Biochemist: The target is a transcription factor IIS-like protein: MAAFWLGTIKNMIDVKVICDACDKEIITESIVIQEERFADGLINAFFVCSSCGKKHHLLYHDDKTKELQAKIQACDDIHQKAKKKALVRKLKARLDQINNRV

The starting nanobody, numbered sequentially, is: QVQLVESGGGLVQAGDSLRLACAASGITSIIQTIGWFRQAPGKEREYIARINRSGSSTYYADSVKGRYTISRDNAKNTAYLQMNSLKPEDTANYYCAASDSKFAFPDEYAYDYWGQGTQVTVSS

Predicted structure:
Amino acid sequence: MAAFWLGTIKNMIDVKVICDACDKEIITESIVIQEERFADGLINAFFVCSSCGKKHHLLYHDDKTKELQAKIQACDDIHQKAKKKALVRKLKARLDQINNRV
Amino acid sequence: QVQLVESGGGLVQAGDSLRLACAASGITSIIQTIGWFRQAPGKEREYIARINRSGSSTYYADSVKGRYTISRDNAKNTAYLQMNSLKPEDTANYYCAASDSKFAFPDEYAYDYWGQGTQVTVSS
Repeated sequence: MAAFWLGTIKNMIDVKVICDACDKEIITESIVIQEERFADGLINAFFVCSSCGKKHHLLYHDDKTKELQAKIQACDDIHQKAKKKALVRKLKARLDQINNRV
Repeated sequence: QVQLVESGGGLVQAGDSLRLACAASGITSIIQTIGWFRQAPGKEREYIARINRSGSSTYYADSVKGRYTISRDNAKNTAYLQMNSLKPEDTANYYCAASDSKFAFPDEYAYDYWGQGTQVTVSS
């Protein structure tokens, strides 16, 4: 479960990241993704700069997006292509809804 | 709708460089993410690179990291894939794809629009 989600989150991070508070380089392979859950069910995925402590938001998600991710990982790529496509489209749409708010 | 057309493929020698282009037309304002995929003979399609709308966020598969560079020119509605230090194993049909979402996962089903592909052949 965590490996796919972590891979998705890390795909949103630049190859080389400079902390905008302290100007130090952040080694993306060594970051630790943390989560905080809000009362309304949103989950913030973020990391903390090890040099200055600034919190860096990555994305919002929720329990439904975690459920969709698990269903996608369970799909047989040979015999369930249509099902996998539908689930990927749903996950994309929900992440857009949560994060774009527009 | 959005249409994508790849160009720049061809036959080259190992060690050479090539620059692929992906020209977008139509309602290009909806494009958030442009990705590059490749498919070698007898293999599954491989997700190799992605760039967000502003160009501030990129991704590269381990198989191409350090050798390939993705970029885009929004004034020309064109994305580019600069491929350096080419190897025979880079031989494939290369596709560009576009999504209206910034959450275009490393999965072909996350992309809405596809080009026809351009062949790259690297001889030893």

Structural biologist: All structures and outcomes here are model predictions, untested by experiment.

Biochemist: The first trial mutates the binder with T58V and Y109I. T58 has no steady contact, while Y109 lies against target K84, K85 and V88. Would binding be better or worse?

Structural biologist: Worse, the model predicts, and it finds no reliable pose. Isoleucine may cover that helical surface less well than a broad ring. The starting design remains our template.

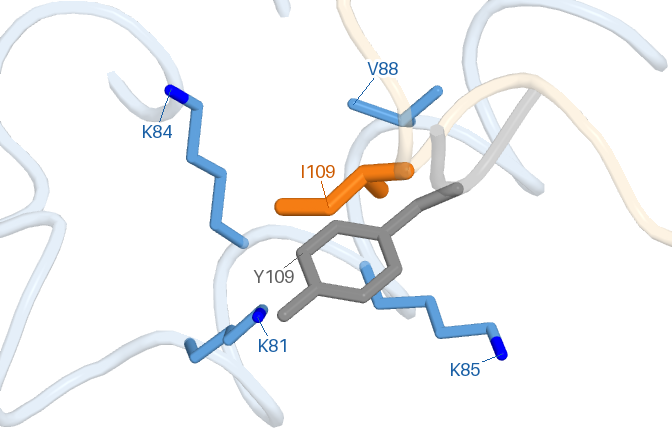
Y109I near target K84, K85 and V88, with the old side chain gray, the new one orange and target residues blue. Throughout, dashed lines are the polar contacts of just the one model drawn; the text follows the consensus of the predictions, so the two can differ.

Biochemist: Next are Y59N, S101D, D107Y and Y111T. Y59 touches target N11, S101 hydrogen-bonds to target D96, D107 pairs with target K84, and Y111 grazes target R89. Does this variant lose affinity?

Structural biologist: Yes, the predicted loss is large, with no dependable placement. An aspartate facing target D96 could be repelled, though any of the mutations might contribute.

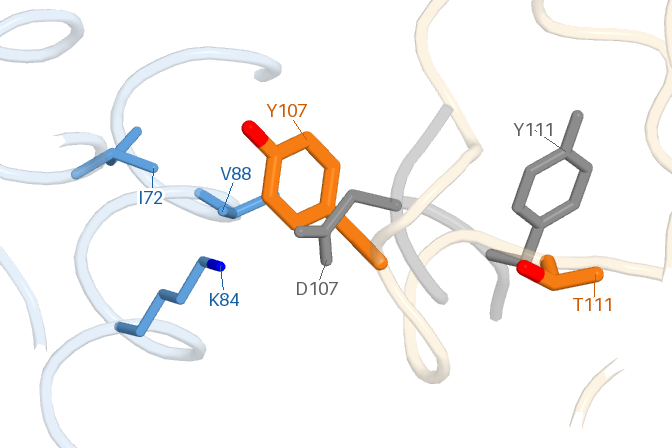
D107Y and Y111T with target I72, K84 and V88.

Biochemist: Take S56Y and S101P. S56 brushes target D14, and S101 meets target K92 and D96. Is this a poorer binder than the template?

Structural biologist: Yes, far poorer in the prediction, and its position is uncertain. Proline cannot supply serine's hydrogen bond and may distort CDR3.

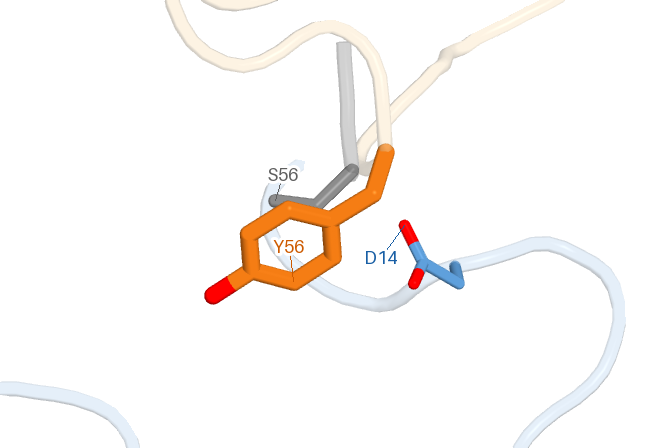
S56Y near target D14, overlaid on the template's pose.

Biochemist: Now S56G, Y59F, S101G and F103D. Besides the positions just discussed, this changes F103, which rests against target M12, L95, D96 and N99. Should we expect improvement?

Structural biologist: No, expect a steep decline, without a settled pose. Putting a negative charge beside target L95 and D96 is a plausible cause.

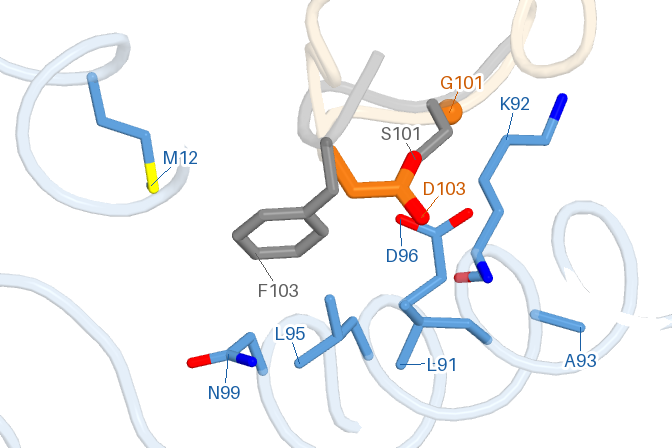
F103D and S101G near target K92, L95 and D96, overlaid on the template's pose.

Biochemist: What about S57T and F105I? S57 skims target N11, I13 and D14, while F105 contacts target T8, L91, K92 and L95. Better or worse?

Structural biologist: Better, by prediction, so this becomes the template. T57 hydrogen-bonds to the backbone of target I13 and V15, binder N52 reaches target D14, and I105 keeps target L91 and K92. Threonine favors extended conformations, which may help CDR2 engage that strand, but the two effects cannot be separated.

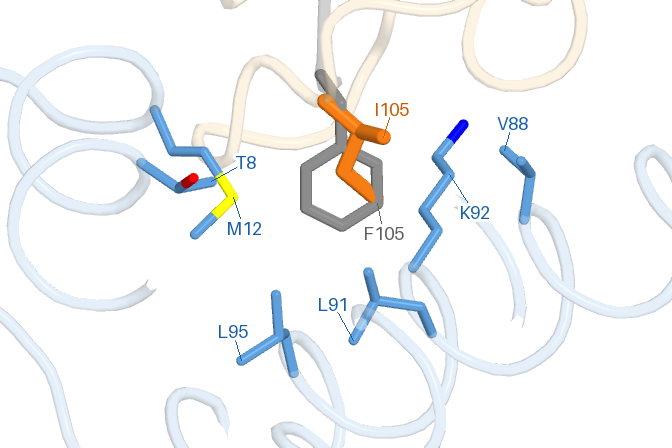
F105I among target T8, L91, K92 and L95.

Biochemist: Then come T58M, Y59I, F103Y and P106L. T58 and P106 lack steady partners, Y59 touches target N11, and F103 now meets target I13, L59, L95 and N99. Is affinity lost?

Structural biologist: No, predicted affinity rises, and all four are carried forward. The pose shifts, and binder S56, M58 and Y60 form backbone hydrogen bonds with target I18, K16 and D14, respectively. I59 covers target I13 and V15, L106 reaches target W5 and I13, and Y103 stays against target L59, L95 and N99. The gain probably comes from pairing like strands of a β-sheet, with hydrophobic side chains buried alongside.

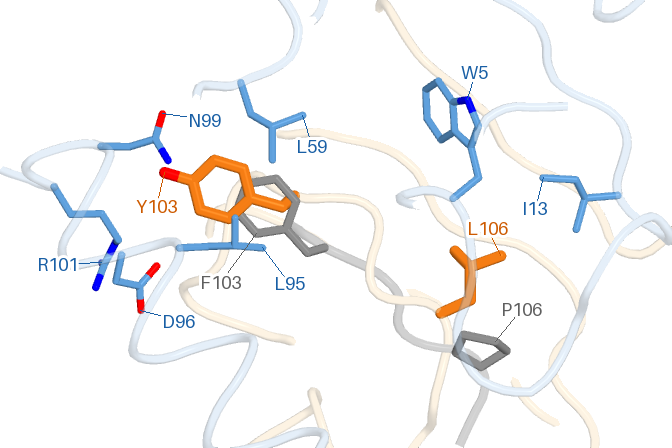
F103Y and P106L with target W5, I13, L59, L95 and N99.

Biochemist: Consider T57I and Y103K. T57 now leans on target V17, and Y103 on target L59, L95 and N99. Is this variant a poorer binder?

Structural biologist: Yes, much poorer in the model, which cannot place it reliably. Lysine's charge may be unwelcome against those leucines.

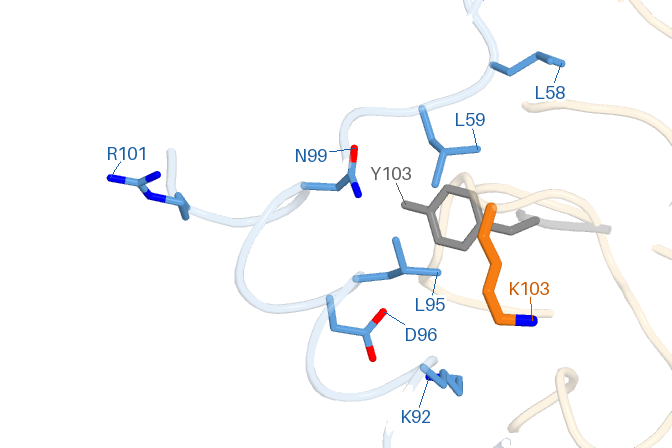
Y103K near target L59, L95 and N99.

Biochemist: Suppose we introduce I59L and A110I. I59 sits on target I13 and V15, while A110 only grazes target V88, R89 and K92. Should the binder improve?

Structural biologist: No, expect a sharp decline and an unresolved pose. Leucine favors strands less than isoleucine does, and extra bulk at 110 might crowd the target helix.

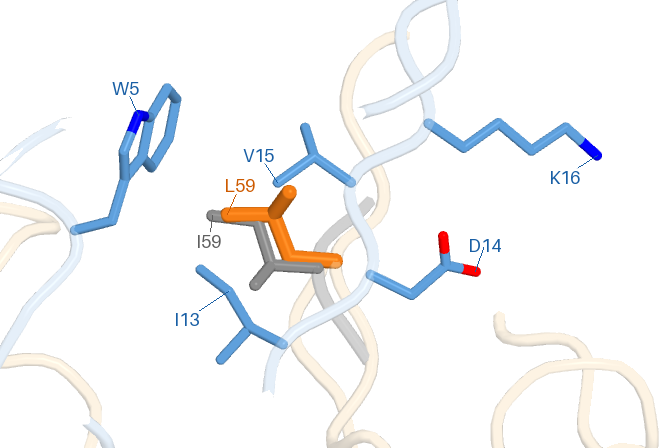
I59L near target I13 and V15, overlaid on the template's pose.

Biochemist: Next, S56P, S101N, Y103V and D112G. S56 bonds to the backbone of target I18, S101 touches target K92, Y103 covers the target's leucines, and D112 forms salt bridges with target R89 and K92. Better or worse?

Structural biologist: Far worse, apparently, with no trustworthy predicted complex. Proline lacks a backbone NH for strand pairing and glycine has no charge, so several losses may add up.

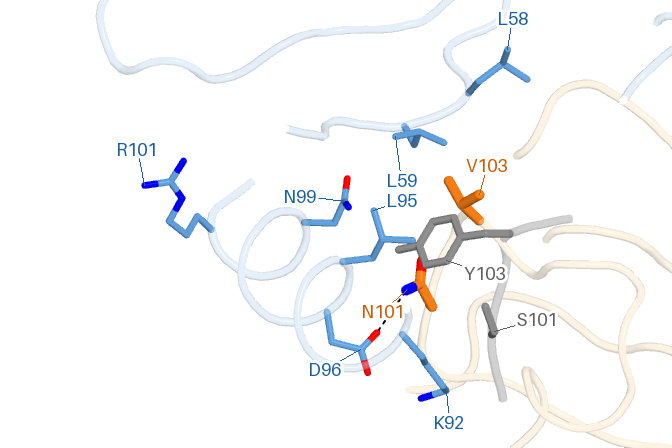
Y103V and S101N near target K92, L95, D96 and N99.

Biochemist: Now S56I, I59L, Y103F and Y111V. S56 and I59 line the target strand, Y103 meets target L59 and L95, and Y111 brushes target R89. Does affinity fall?

Structural biologist: Yes, predicted affinity falls heavily. F103 keeps the leucine contacts and V111 still brushes target R89, but the pose moves. I56 loses its partner, L59 slides to target N11 and M12, and binder M58 parts from target K16. Disrupted strand pairing is the likeliest explanation.

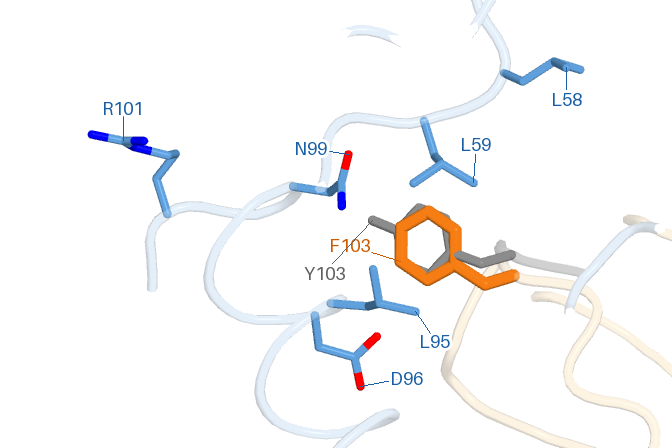
Y103F beside target L59, L95, D96 and N99.

Biochemist: Take S56T and D107T. S56 pairs with target I18, while D107 makes a salt bridge to target K84 and touches target V88. Is this a poorer binder?

Structural biologist: No, it is predicted to be equivalent, and the template stays. T56 keeps the backbone bond and also nestles against target I18, while T107 only skims target L6 and V88. The salt bridge seems dispensable, unless gains elsewhere offset its loss.

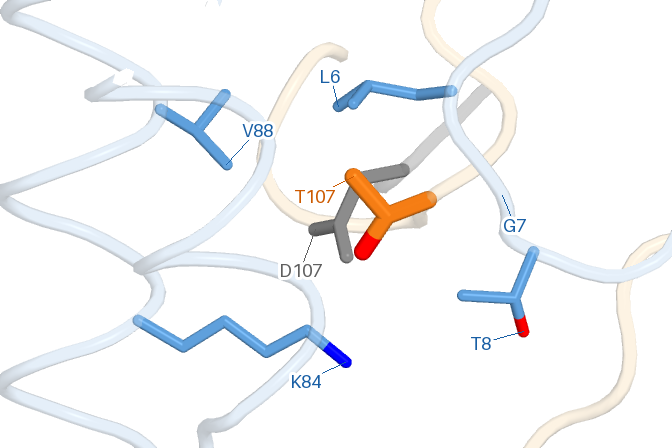
D107T near target L6, K84 and V88.

Biochemist: I59Y and I105F restore two starting residues. I59 contacts target I13 and V15, and I105 contacts target L91, K92 and L95. Should we expect improvement?

Structural biologist: No, expect a large decline. The pose shifts, Y59 just reaches target N11, and F105 moves to target T8 and M12. Binder S56 and M58 lose their backbone bonds, suggesting that one or both rings fit the paired arrangement poorly.

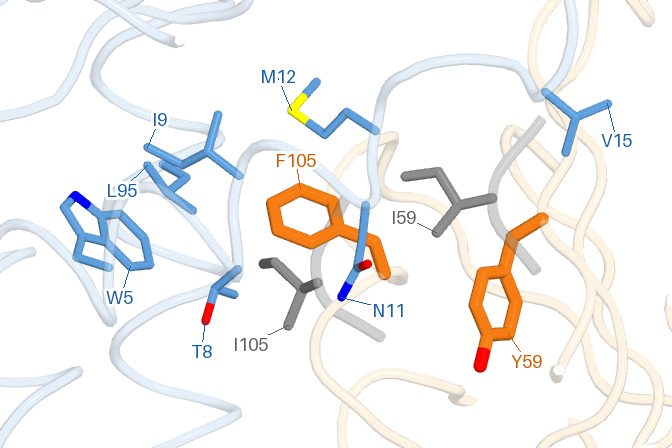
I105F and I59Y with target T8, N11, M12 and V15.

Biochemist: What of T57S, S99T, Y103E and D112E? T57 touches target V17, S99 grazes target K92, Y103 covers target L59 and L95, and D112 pairs with target R89 and K92. Better or worse?

Structural biologist: Much worse, the model says, and it settles on no pose. Glutamate at 103, near the target's leucines and D96, is the most drastic change and my main suspect.

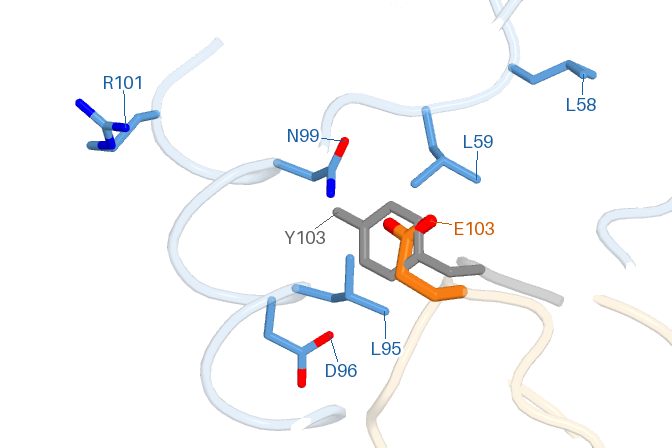
Y103E near target L59, L95 and D96.

Biochemist: Then Y111W and D112F. Y111 has slight contact with target R89, and D112 bridges target R89 and K92. Does this variant lose affinity?

Structural biologist: Yes, a great deal by prediction, with no credible docking. Phenylalanine cannot balance those positive charges, which may explain it, although tryptophan's bulk could also matter.

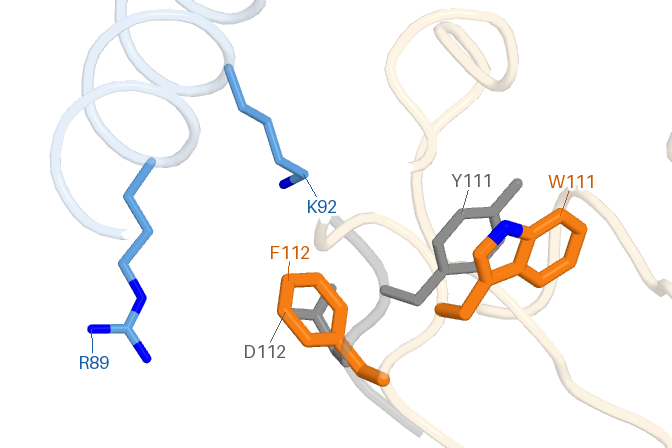
D112F and Y111W beside target R89 and K92.

Biochemist: Next are Y103L and Y109Q. Y103 lies on target L59, L95 and N99, and Y109 on target K84, K85 and V88. Is the result a poorer binder?

Structural biologist: Yes, it is predicted to be far poorer, and its placement is unclear. Leucine stays hydrophobic, but both mutations remove a ring, so flat, broad surfaces may count at either site.

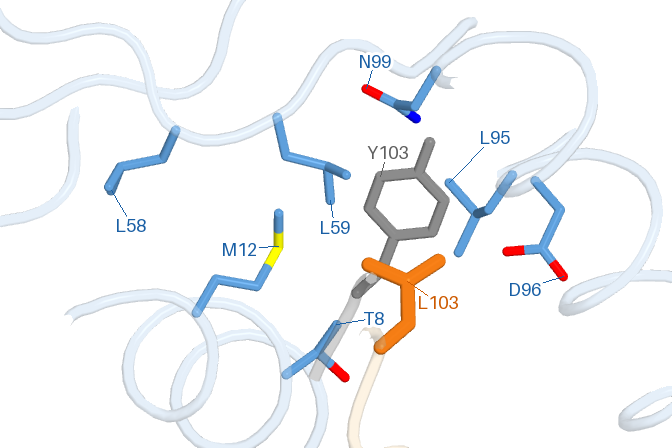
Y103L near target L59, L95 and N99.

Biochemist: Consider Y103R, I105L, D107E and Y109H. These positions run along the target helix, touching its N99, L91, K84 and V88, respectively. Should binding improve?

Structural biologist: No, expect a severe decline, with no convincing pose. Arginine again puts charge at 103, though the subtler mutations may share responsibility.

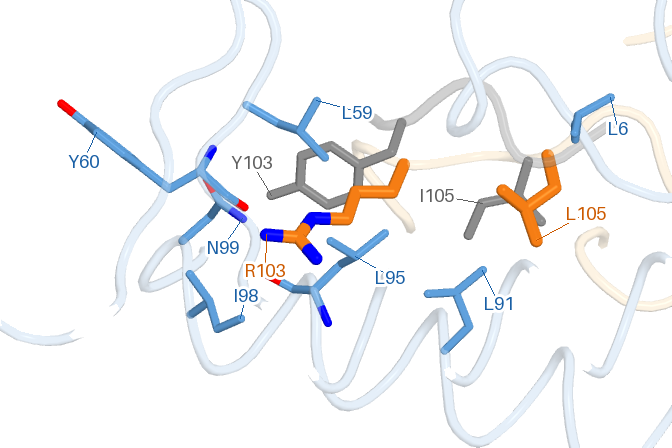
Y103R and I105L near target L59, L91 and L95, overlaid on the template's pose.

Biochemist: Now S99I and Y103N. S99 hardly reaches target K92, while Y103 rests on target L59, L95 and N99. Better or worse?

Structural biologist: Far worse in the prediction, and the binding position is undetermined. Small, polar asparagine would probably leave the leucines uncovered.

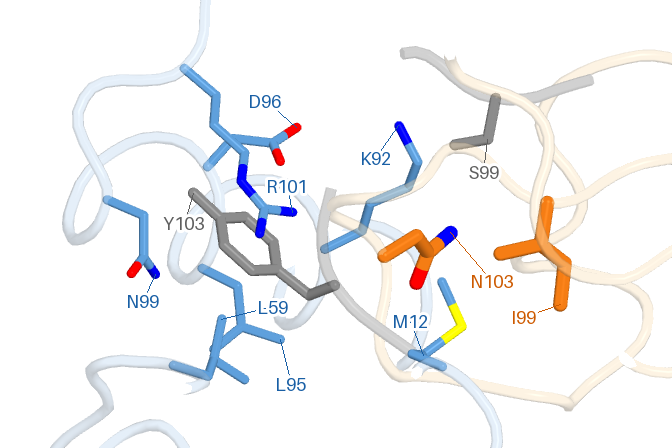
Y103N and S99I near target L59, K92 and L95.

Biochemist: How about I30S and R50N? Neither residue has a steady contact in the template, although R50 originally bonded to target N11. Is affinity lost?

Structural biologist: No, predicted affinity increases, and this becomes the template. Neither new residue has a steady contact either. Elsewhere, binder S101 and A110 regain hydrogen bonds to target D96 and K92, while I105 leaves target K92 and L95. The contacts do not explain how the mutations help.

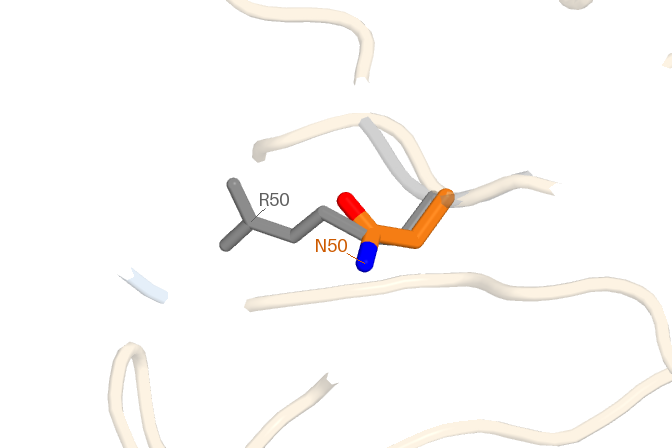
R50N, with no target residue close enough to be drawn.

Biochemist: Take D107Y and Y109D. D107 meets target K84 and V88, and Y109 lies along target K84, K85 and V88. Is this a poorer binder?

Structural biologist: Yes, much poorer as modelled, with no clear pose. Aspartate might seem suited to the lysines, but losing the ring over target V88, or adding bulk at 107, may outweigh that.

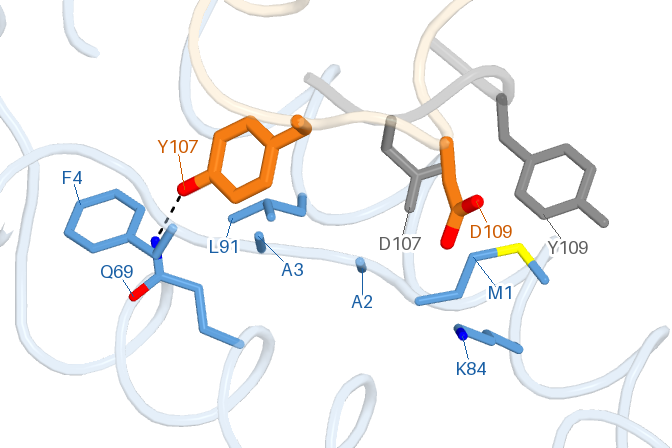
D107Y and Y109D with target F4, K84 and L91.

Biochemist: Which design is best overall?

Structural biologist: The one carrying I30S, R50N, S57T, T58M, Y59I, F103Y, F105I and P106L. It is predicted to bind far better than the start, with moderate confidence in the interface. Its sequence is: QVQLVESGGGLVQAGDSLRLACAASGITSSIQTIGWFRQAPGKEREYIANINRSGSTMIYADSVKGRYTISRDNAKNTAYLQMNSLKPEDTANYYCAASDSKYAILDEYAYDYWGQGTQVTVSS

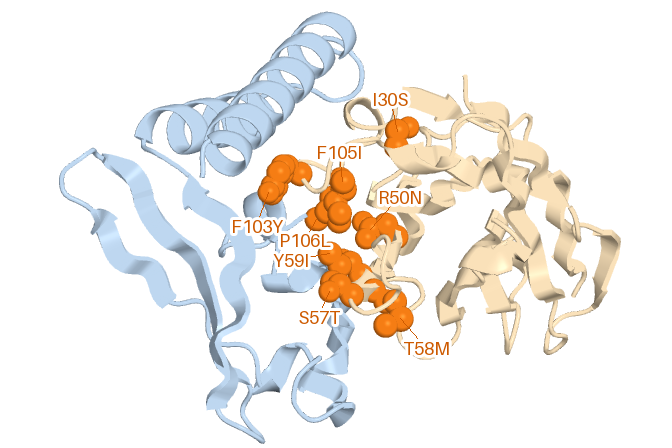
The final complex, with the target pale blue, the binder pale orange and side chains that differ from the start as orange spheres.

Biochemist: So what does this target want from a binder?

Structural biologist: The predictions favor engaging two surfaces. Along the target strand, binder S56, M58 and Y60 pair backbones with target I18, K16 and D14. Serine or threonine suits 56, threonine suits 57, and isoleucine at 59 covers target I13 and V15. Hydrophobic I105 and L106 sit nearby, against target M1, F4, I9 and I13.

Along the target helix, they favor an aromatic ring at 103 over target L59 and L95, tyrosine at 109 over target V88, and serine at 101 bonding to target D96. Acidic binder D100 and D112 meet target K92, with D112 also reaching R89, while the charge at 107 looks more negotiable.

They disfavor charged or non-aromatic residues at 103, replacing Y109 or D112, and changes at 56 or 59 that disturb strand pairing. Since every trial combines mutations, each single-position preference remains an inference.